Interviewer: The target is a four helix bundle protein from Bacteroidota.

Target sequence: MEKIEFIKQFKNRTKKLSVDIILMYNTLKKTEATKVIGYQIIKSATSTAANYRASCISRSKKEFYSKISITVEEADETVFWLEILRDSELASRKIIDPLLKEAEEIVKVVSKARKNTSFD

Starting antibody Fv, numbered sequentially along each chain: VH: EVQLVQSGAEVKKPGESLKISCKGSGYTFTDYEIGWVRQMPGKGLEWMGDIYPGYDVKTYSEKFKVQVTISADKSISTAYLQWSSLKASDTAMYYCARTPVGRFPEMVIILDYWGQGTLVTVSS VL: DIVMTQTPLSLSVTPGQPASISCRSSQSLVDNGGNTSLHWYLQKPGQSPQLLIYKVSNRFSGVPDRFSGSGSGTDFTLKISRVEAEDVGVYYCSQSDIDSATFGQGTKVEIK

The two are predicted to dock like this:
Amino acid sequence: MEKIEFIKQFKNRTKKLSVDIILMYNTLKKTEATKVIGYQIIKSATSTAANYRASCISRSKKEFYSKISITVEEADETVFWLEILRDSELASRKIIDPLLKEAEEIVKVVSKARKNTSFD
Amino acid sequence: EVQLVQSGAEVKKPGESLKISCKGSGYTFTDYEIGWVRQMPGKGLEWMGDIYPGYDVKTYSEKFKVQVTISADKSISTAYLQWSSLKASDTAMYYCARTPVGRFPEMVIILDYWGQGTLVTVSS
Amino acid sequence: DIVMTQTPLSLSVTPGQPASISCRSSQSLVDNGGNTSLHWYLQKPGQSPQLLIYKVSNRFSGVPDRFSGSGSGTDFTLKISRVEAEDVGVYYCSQSDIDSATFGQGTKVEIK
């Protein structure tokens, strides 16, 4: 798979996770706990997608490293909030387990991209 | 035509094992969950648990979690409810019913079509 | 645990007259999307239960328009505008999410 085609597919993959997380949130019972956690996870998931896209148009290795580092942090935070929803039983494992698997795979991909970035 | 056909009535003794079946037809079996509902004699309905055969994902009511095993064989479009050791208190009618597996936010249990029921009688 | 309470538990109706069954939940059934998963089932004598109404007010396929559902939050109602002989049986309300369902205790409807 060419690098350009991989980047296009991965942009779509992070966007899809963000949309699926929004849709998942809408299925949760309306409580203060689900509202607080929902705000956090939607923010981190959408930030993951947005910062990955920004990293793809970086003008330098330093800029790329900065944007991909934010992407890694936000992706890992998304994993954390999915785990919180699962472990608190505020969300069904039927919904969470596929999302968690996808979020963990995204973390692995963006972590490798950051690791492979060299300065000089 | 959507049909859920259950196995026939059972008469058992306490301590015996039992596996009853629910065969789906007239639809794509892996697009639906199969749930199990107990009705004790003269009583109302109790949801016991379900299975999504497409991914072999099971969910149990806390009341029934250690009492029964739910399984499915998607190659023959059949779901199962199983006891390892029956008690007299397991005497009841057992229904299977299906729930559409929709996209978000439509993933909630709605039992749209039901089997005919399997009467299980456990007595010494 | 969400407790579903139906009233009345028994109802005798003159044919052609309306009937109304109330269902209350111990807590709000509204999700973050504004949807409410409250359903109604009918078990006719000697038969399996059948779905009548899903998500408060949606009639299932083949259900006559004399059946209607309404309500919000914790209070829900099933109405039968003109009761017919074939409507006898036990009516159950149910709440659900993706992982569980609970039923009310049932309302027996008879023709007098």

All structures and binding effects discussed here are predictions, not measurements.

What does light-chain N32S do?

Designer: It scores below the starting design. Asn32, in CDR-L1, hydrogen-bonds to target Tyr25 and Thr34 and to the backbone of Leu28 and Lys29. Serine is probably too short to keep that network, though the candidate has no reliable pose to confirm this.

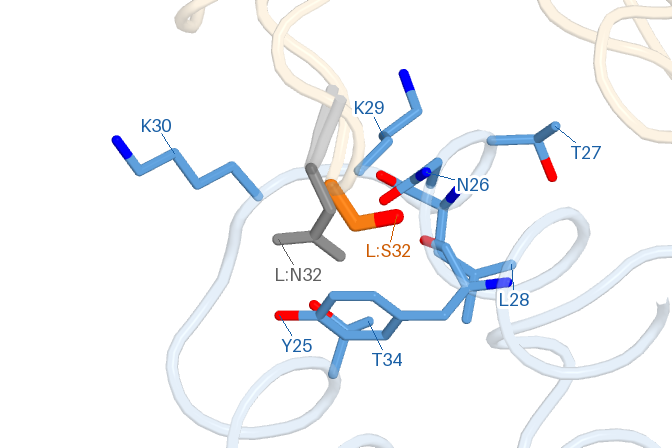
Light-chain N32S overlaid on the starting pose, with the old side chain gray, the new one orange and target residues, including Tyr25 and Thr34, blue. Here and below, any dashes link polar atoms that lie close in one sampled model; the text goes by what most predictions agree on, which may be fewer bonds.

Interviewer: And light-chain V30Y + D99S?

Designer: Predicted affinity falls. Val30 shares a backbone hydrogen bond with target Lys30, while Asp99 rests against target Ser92 and hydrogen-bonds to it. The replacements cannot be placed with confidence, and either could be responsible.

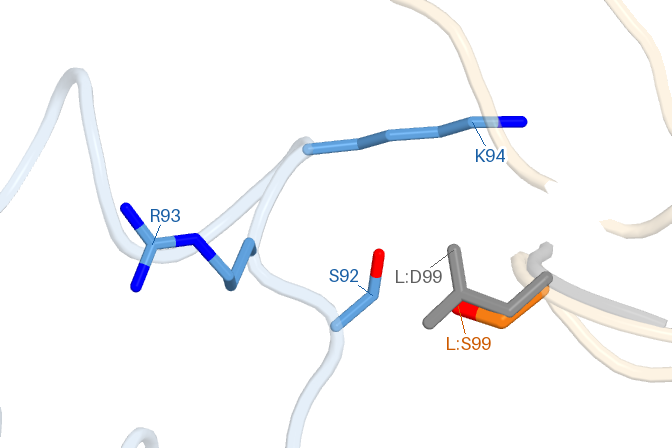
Light-chain D99S overlaid on the starting pose, with target Ser92, Arg93 and Lys94.

Interviewer: How does light-chain Q95L fare?

Designer: It is predicted to be deleterious. Gln95, in CDR-L3, only grazes target Lys29, and the mutant's pose is uncertain, so the contacts don't explain the loss.

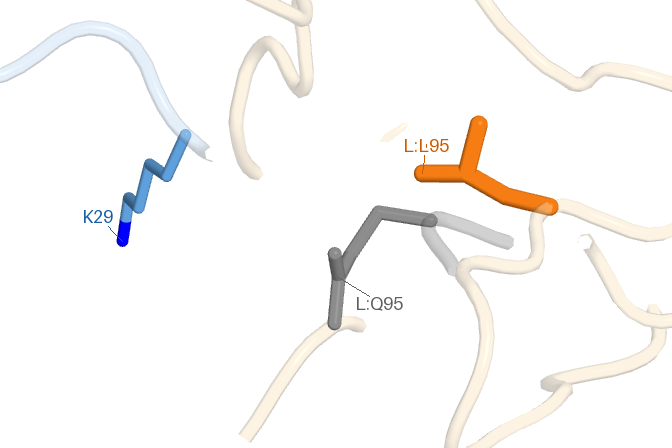
Light-chain Q95L with target Lys29.

Interviewer: What about heavy-chain D50G + light-chain V30G?

Designer: That pair is predicted to be neutral. Asp50's salt bridge to target Lys94 and Val30's backbone bond disappear, and neither glycine holds a steady contact. The pose shifts: heavy-chain Tyr55 meets target Pro98 and Lys101, and Val57 meets Arg93, while heavy-chain Phe104 leaves target Thr27 and light-chain Asn32 leaves Tyr25. Gains may offset losses. The starting design remains the current lead.

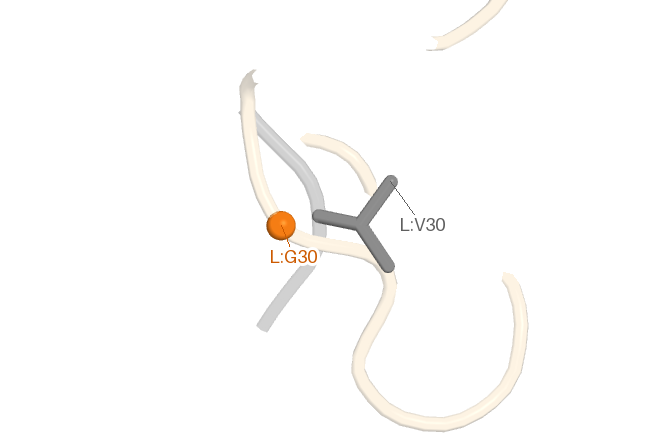
Light-chain V30G, with the old binder overlaid on the new pose and no target residue near enough to draw.

Interviewer: What happens with light-chain N32W?

Designer: A predicted loss, with no dependable pose. Tryptophan is far larger than asparagine and probably cannot reproduce its hydrogen bonds to the target backbone.

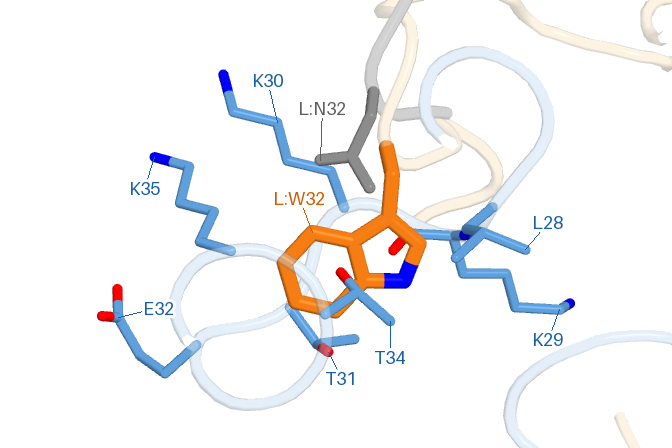
Light-chain N32W overlaid on the starting pose, near target Leu28, Lys29, Lys30 and Thr34.

Interviewer: And heavy-chain P105N?

Designer: Predicted affinity rises, making this the current lead. Both proline and asparagine merely brush target Thr27. Their CDR-H3 neighbour Phe104, however, trades Thr27 for packing against target Asp20 and Leu99. Removing proline's backbone constraint may let the loop settle differently.

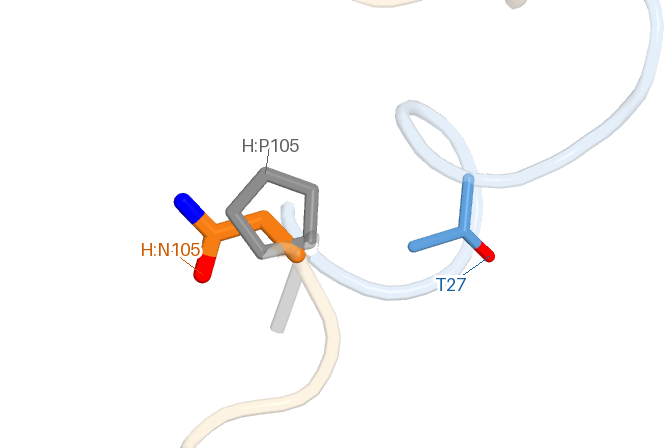
Heavy-chain P105N with target Thr27.

Interviewer: On that background, what does light-chain D99L do?

Designer: It scores far below the current lead. Leucine's side chain cannot make Asp99's hydrogen bond to target Ser92, and no clear pose emerges. This spot seems to suit a hydrogen-bond acceptor with aspartate's reach.

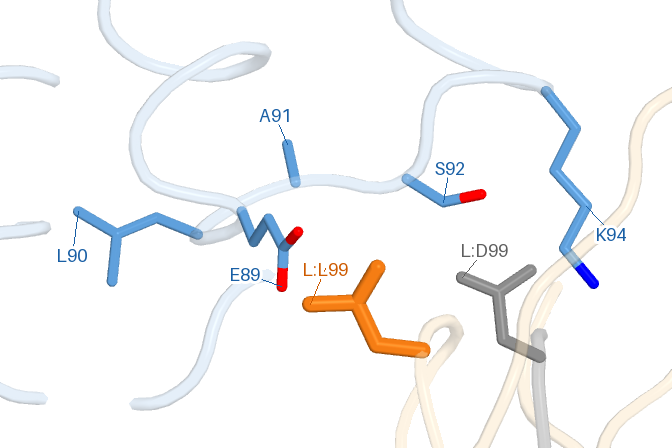
Light-chain D99L near target Glu89, Ser92 and Lys94.

Interviewer: And next door, light-chain I98Y?

Designer: Predicted affinity falls steeply. Ile98 lies against target Lys94 and Ile95, and its backbone hydrogen-bonds to Lys94. An aromatic ring may be too bulky there, though the new arrangement is unresolved.

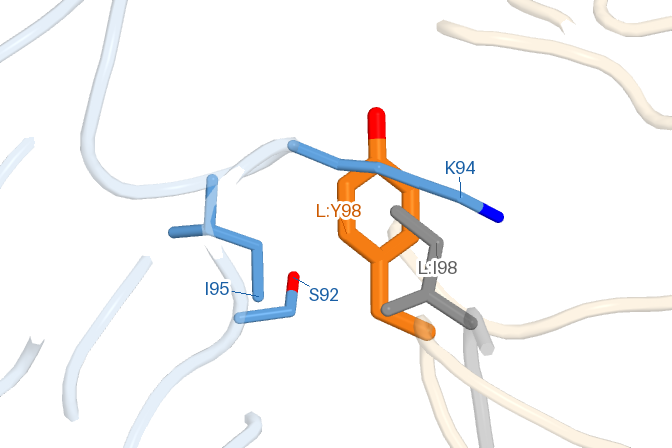
Light-chain I98Y with target Ser92, Lys94 and Ile95.

Interviewer: What about light-chain I98L?

Designer: It scores below the current lead, again without a trustworthy pose. Leucine matches isoleucine in size and hydrophobicity but branches farther from the backbone, so the fit against target Lys94 and Ile95 may depend on shape.

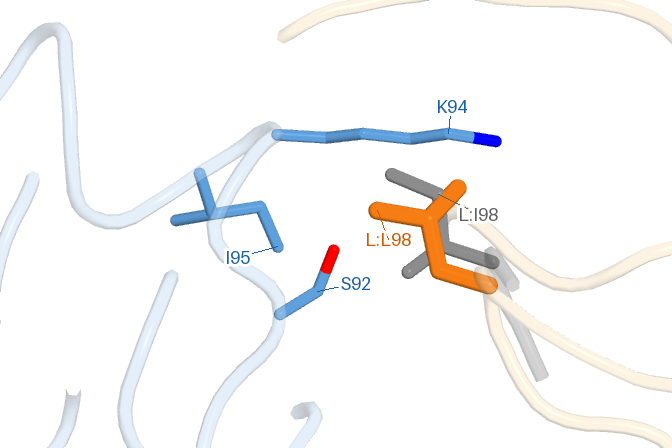
Light-chain I98L with target Ser92, Lys94 and Ile95.

Interviewer: How does light-chain N32S + I98V do?

Designer: It is a predicted gain, and both mutations join P105N in the current lead. Val98 keeps isoleucine's contacts and adds packing against target Ser92. Ser32 only skims the target, giving up asparagine's network, and light-chain Gly33 loses its backbone bond to target Asn26. Meanwhile, heavy-chain Tyr52 reaches target Lys94, and Tyr55 reaches Asp97 and Lys101.

N32S alone was deleterious earlier, which makes valine, beta-branched like isoleucine, a plausible contributor. But the background differs and I98V never appears alone, so the gain belongs to the pair.

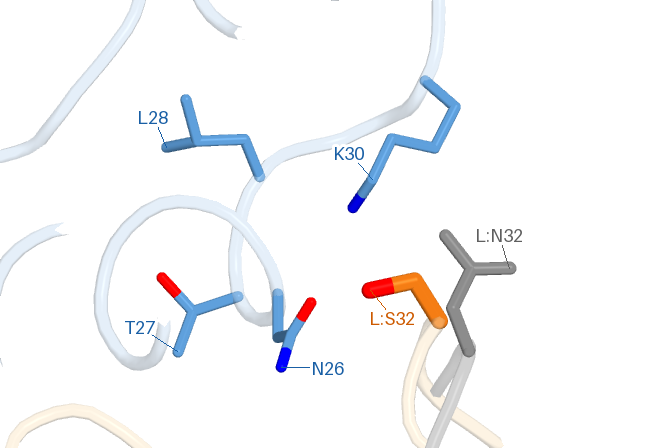
Light-chain N32S, with the old binder overlaid on the new pose, beside target Asn26, Thr27, Leu28 and Lys30.

Interviewer: What does heavy-chain N105F do?

Designer: It is predicted to be strongly deleterious. Asn105 makes only glancing contact with target Leu23 and Thr27. Phenylalanine might crowd that surface or reshape the loop, but with no reliable pose the cause stays open.

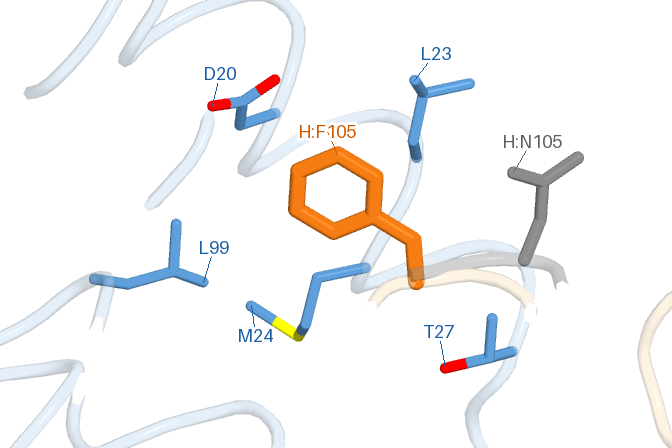
Heavy-chain N105F near target Leu23, Met24 and Thr27.

Interviewer: And heavy-chain I109Q?

Designer: A large predicted loss. Ile109 scarcely reaches target Lys94, and the mutant's placement is uncertain, so contacts don't account for it. Perhaps this hydrophobic residue supports the shape of CDR-H3.

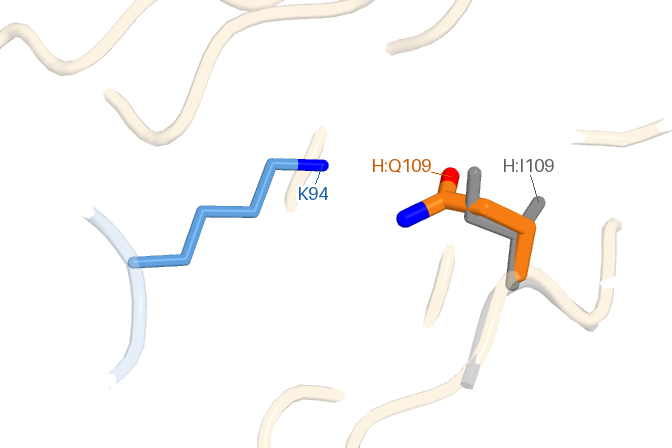
Heavy-chain I109Q with target Lys94.

Interviewer: What about heavy-chain F104P?

Designer: It scores far above the current lead and replaces it. Phe104 contacts target Asp20, Ile95 and Leu99; proline gives up Leu99 but adds Leu23 and Met24. Heavy-chain Arg103 and Asn105 now also press against target Leu23, and Met107 against Ile95. The compact, rigid ring probably lets more of the loop lie along this largely hydrophobic patch.

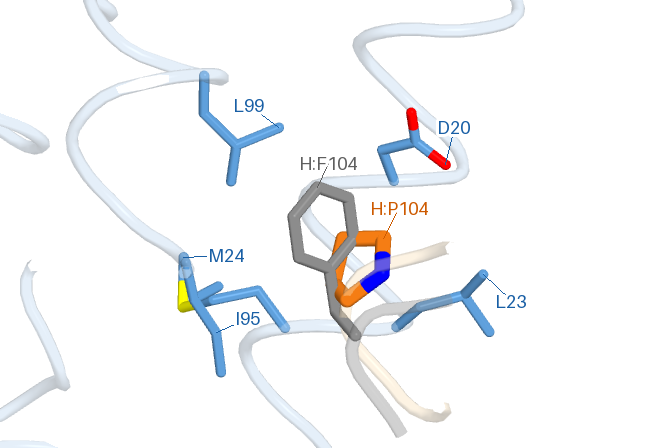
Heavy-chain F104P with target Asp20, Leu23, Met24, Ile95 and Leu99.

Interviewer: And heavy-chain V57R?

Designer: Predicted affinity falls, so valine stays. Val57, in CDR-H2, sits against target Arg93, Lys94 and Asp97. Arginine forms a salt bridge with Asp97 but brings its positive charge up against Arg93. Heavy-chain Tyr52 also loses target Lys94, and Pro104 loses Ile95. Repulsion and poorer packing seem to outweigh the new bridge.

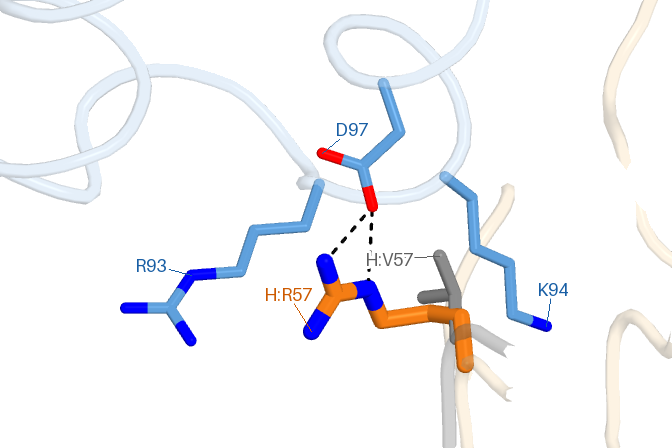
Heavy-chain V57R with target Arg93, Lys94 and Asp97.

Interviewer: Which candidate is best overall?

Designer: The one carrying heavy-chain F104P + P105N and light-chain N32S + I98V. It scores far above the start, and its interface is predicted with confidence.

Final sequence: VH: EVQLVQSGAEVKKPGESLKISCKGSGYTFTDYEIGWVRQMPGKGLEWMGDIYPGYDVKTYSEKFKVQVTISADKSISTAYLQWSSLKASDTAMYYCARTPVGRPNEMVIILDYWGQGTLVTVSS VL: DIVMTQTPLSLSVTPGQPASISCRSSQSLVDSGGNTSLHWYLQKPGQSPQLLIYKVSNRFSGVPDRFSGSGSGTDFTLKISRVEAEDVGVYYCSQSDVDSATFGQGTKVEIK

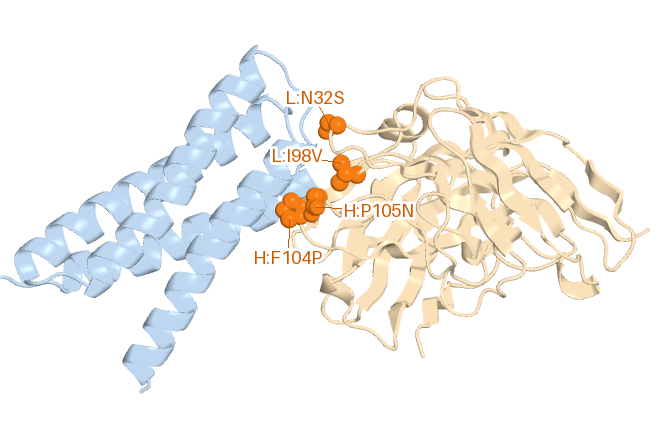
The final complex, with the target pale blue, the binder pale orange and side chains that differ from the start as orange spheres.

Interviewer: What does this target want from a binder?

Designer: The predictions favor surrounding target Lys94 with acids and close packing. Heavy-chain Glu33 and Asp50 supply salt bridges, although Asp50 is lost in a neutral pair. Heavy-chain Tyr52, Tyr55 and the small, uncharged Val57 cover that helix from Arg93 to Lys101. In the light chain, they favor a compact beta-branched residue at 98 and aspartate at 99 to bond with target Ser92. Position 32 seems to suit a small polar residue, depending on context; in the final model, Ser32 bonds to the backbone of target Asn26 and Thr27.

Against target Leu23, Met24 and Ile95, they favor a close-fitting heavy-chain loop with Pro104, Asn105 and Met107, while Arg103 pairs with target Asp20 despite nearby Lys16.

They disfavor aromatic bulk at light-chain 32 and 98 or heavy-chain 105, leucine at light-chain 95, 98 or 99, glutamine at heavy-chain 109, and a positive charge beside target Arg93.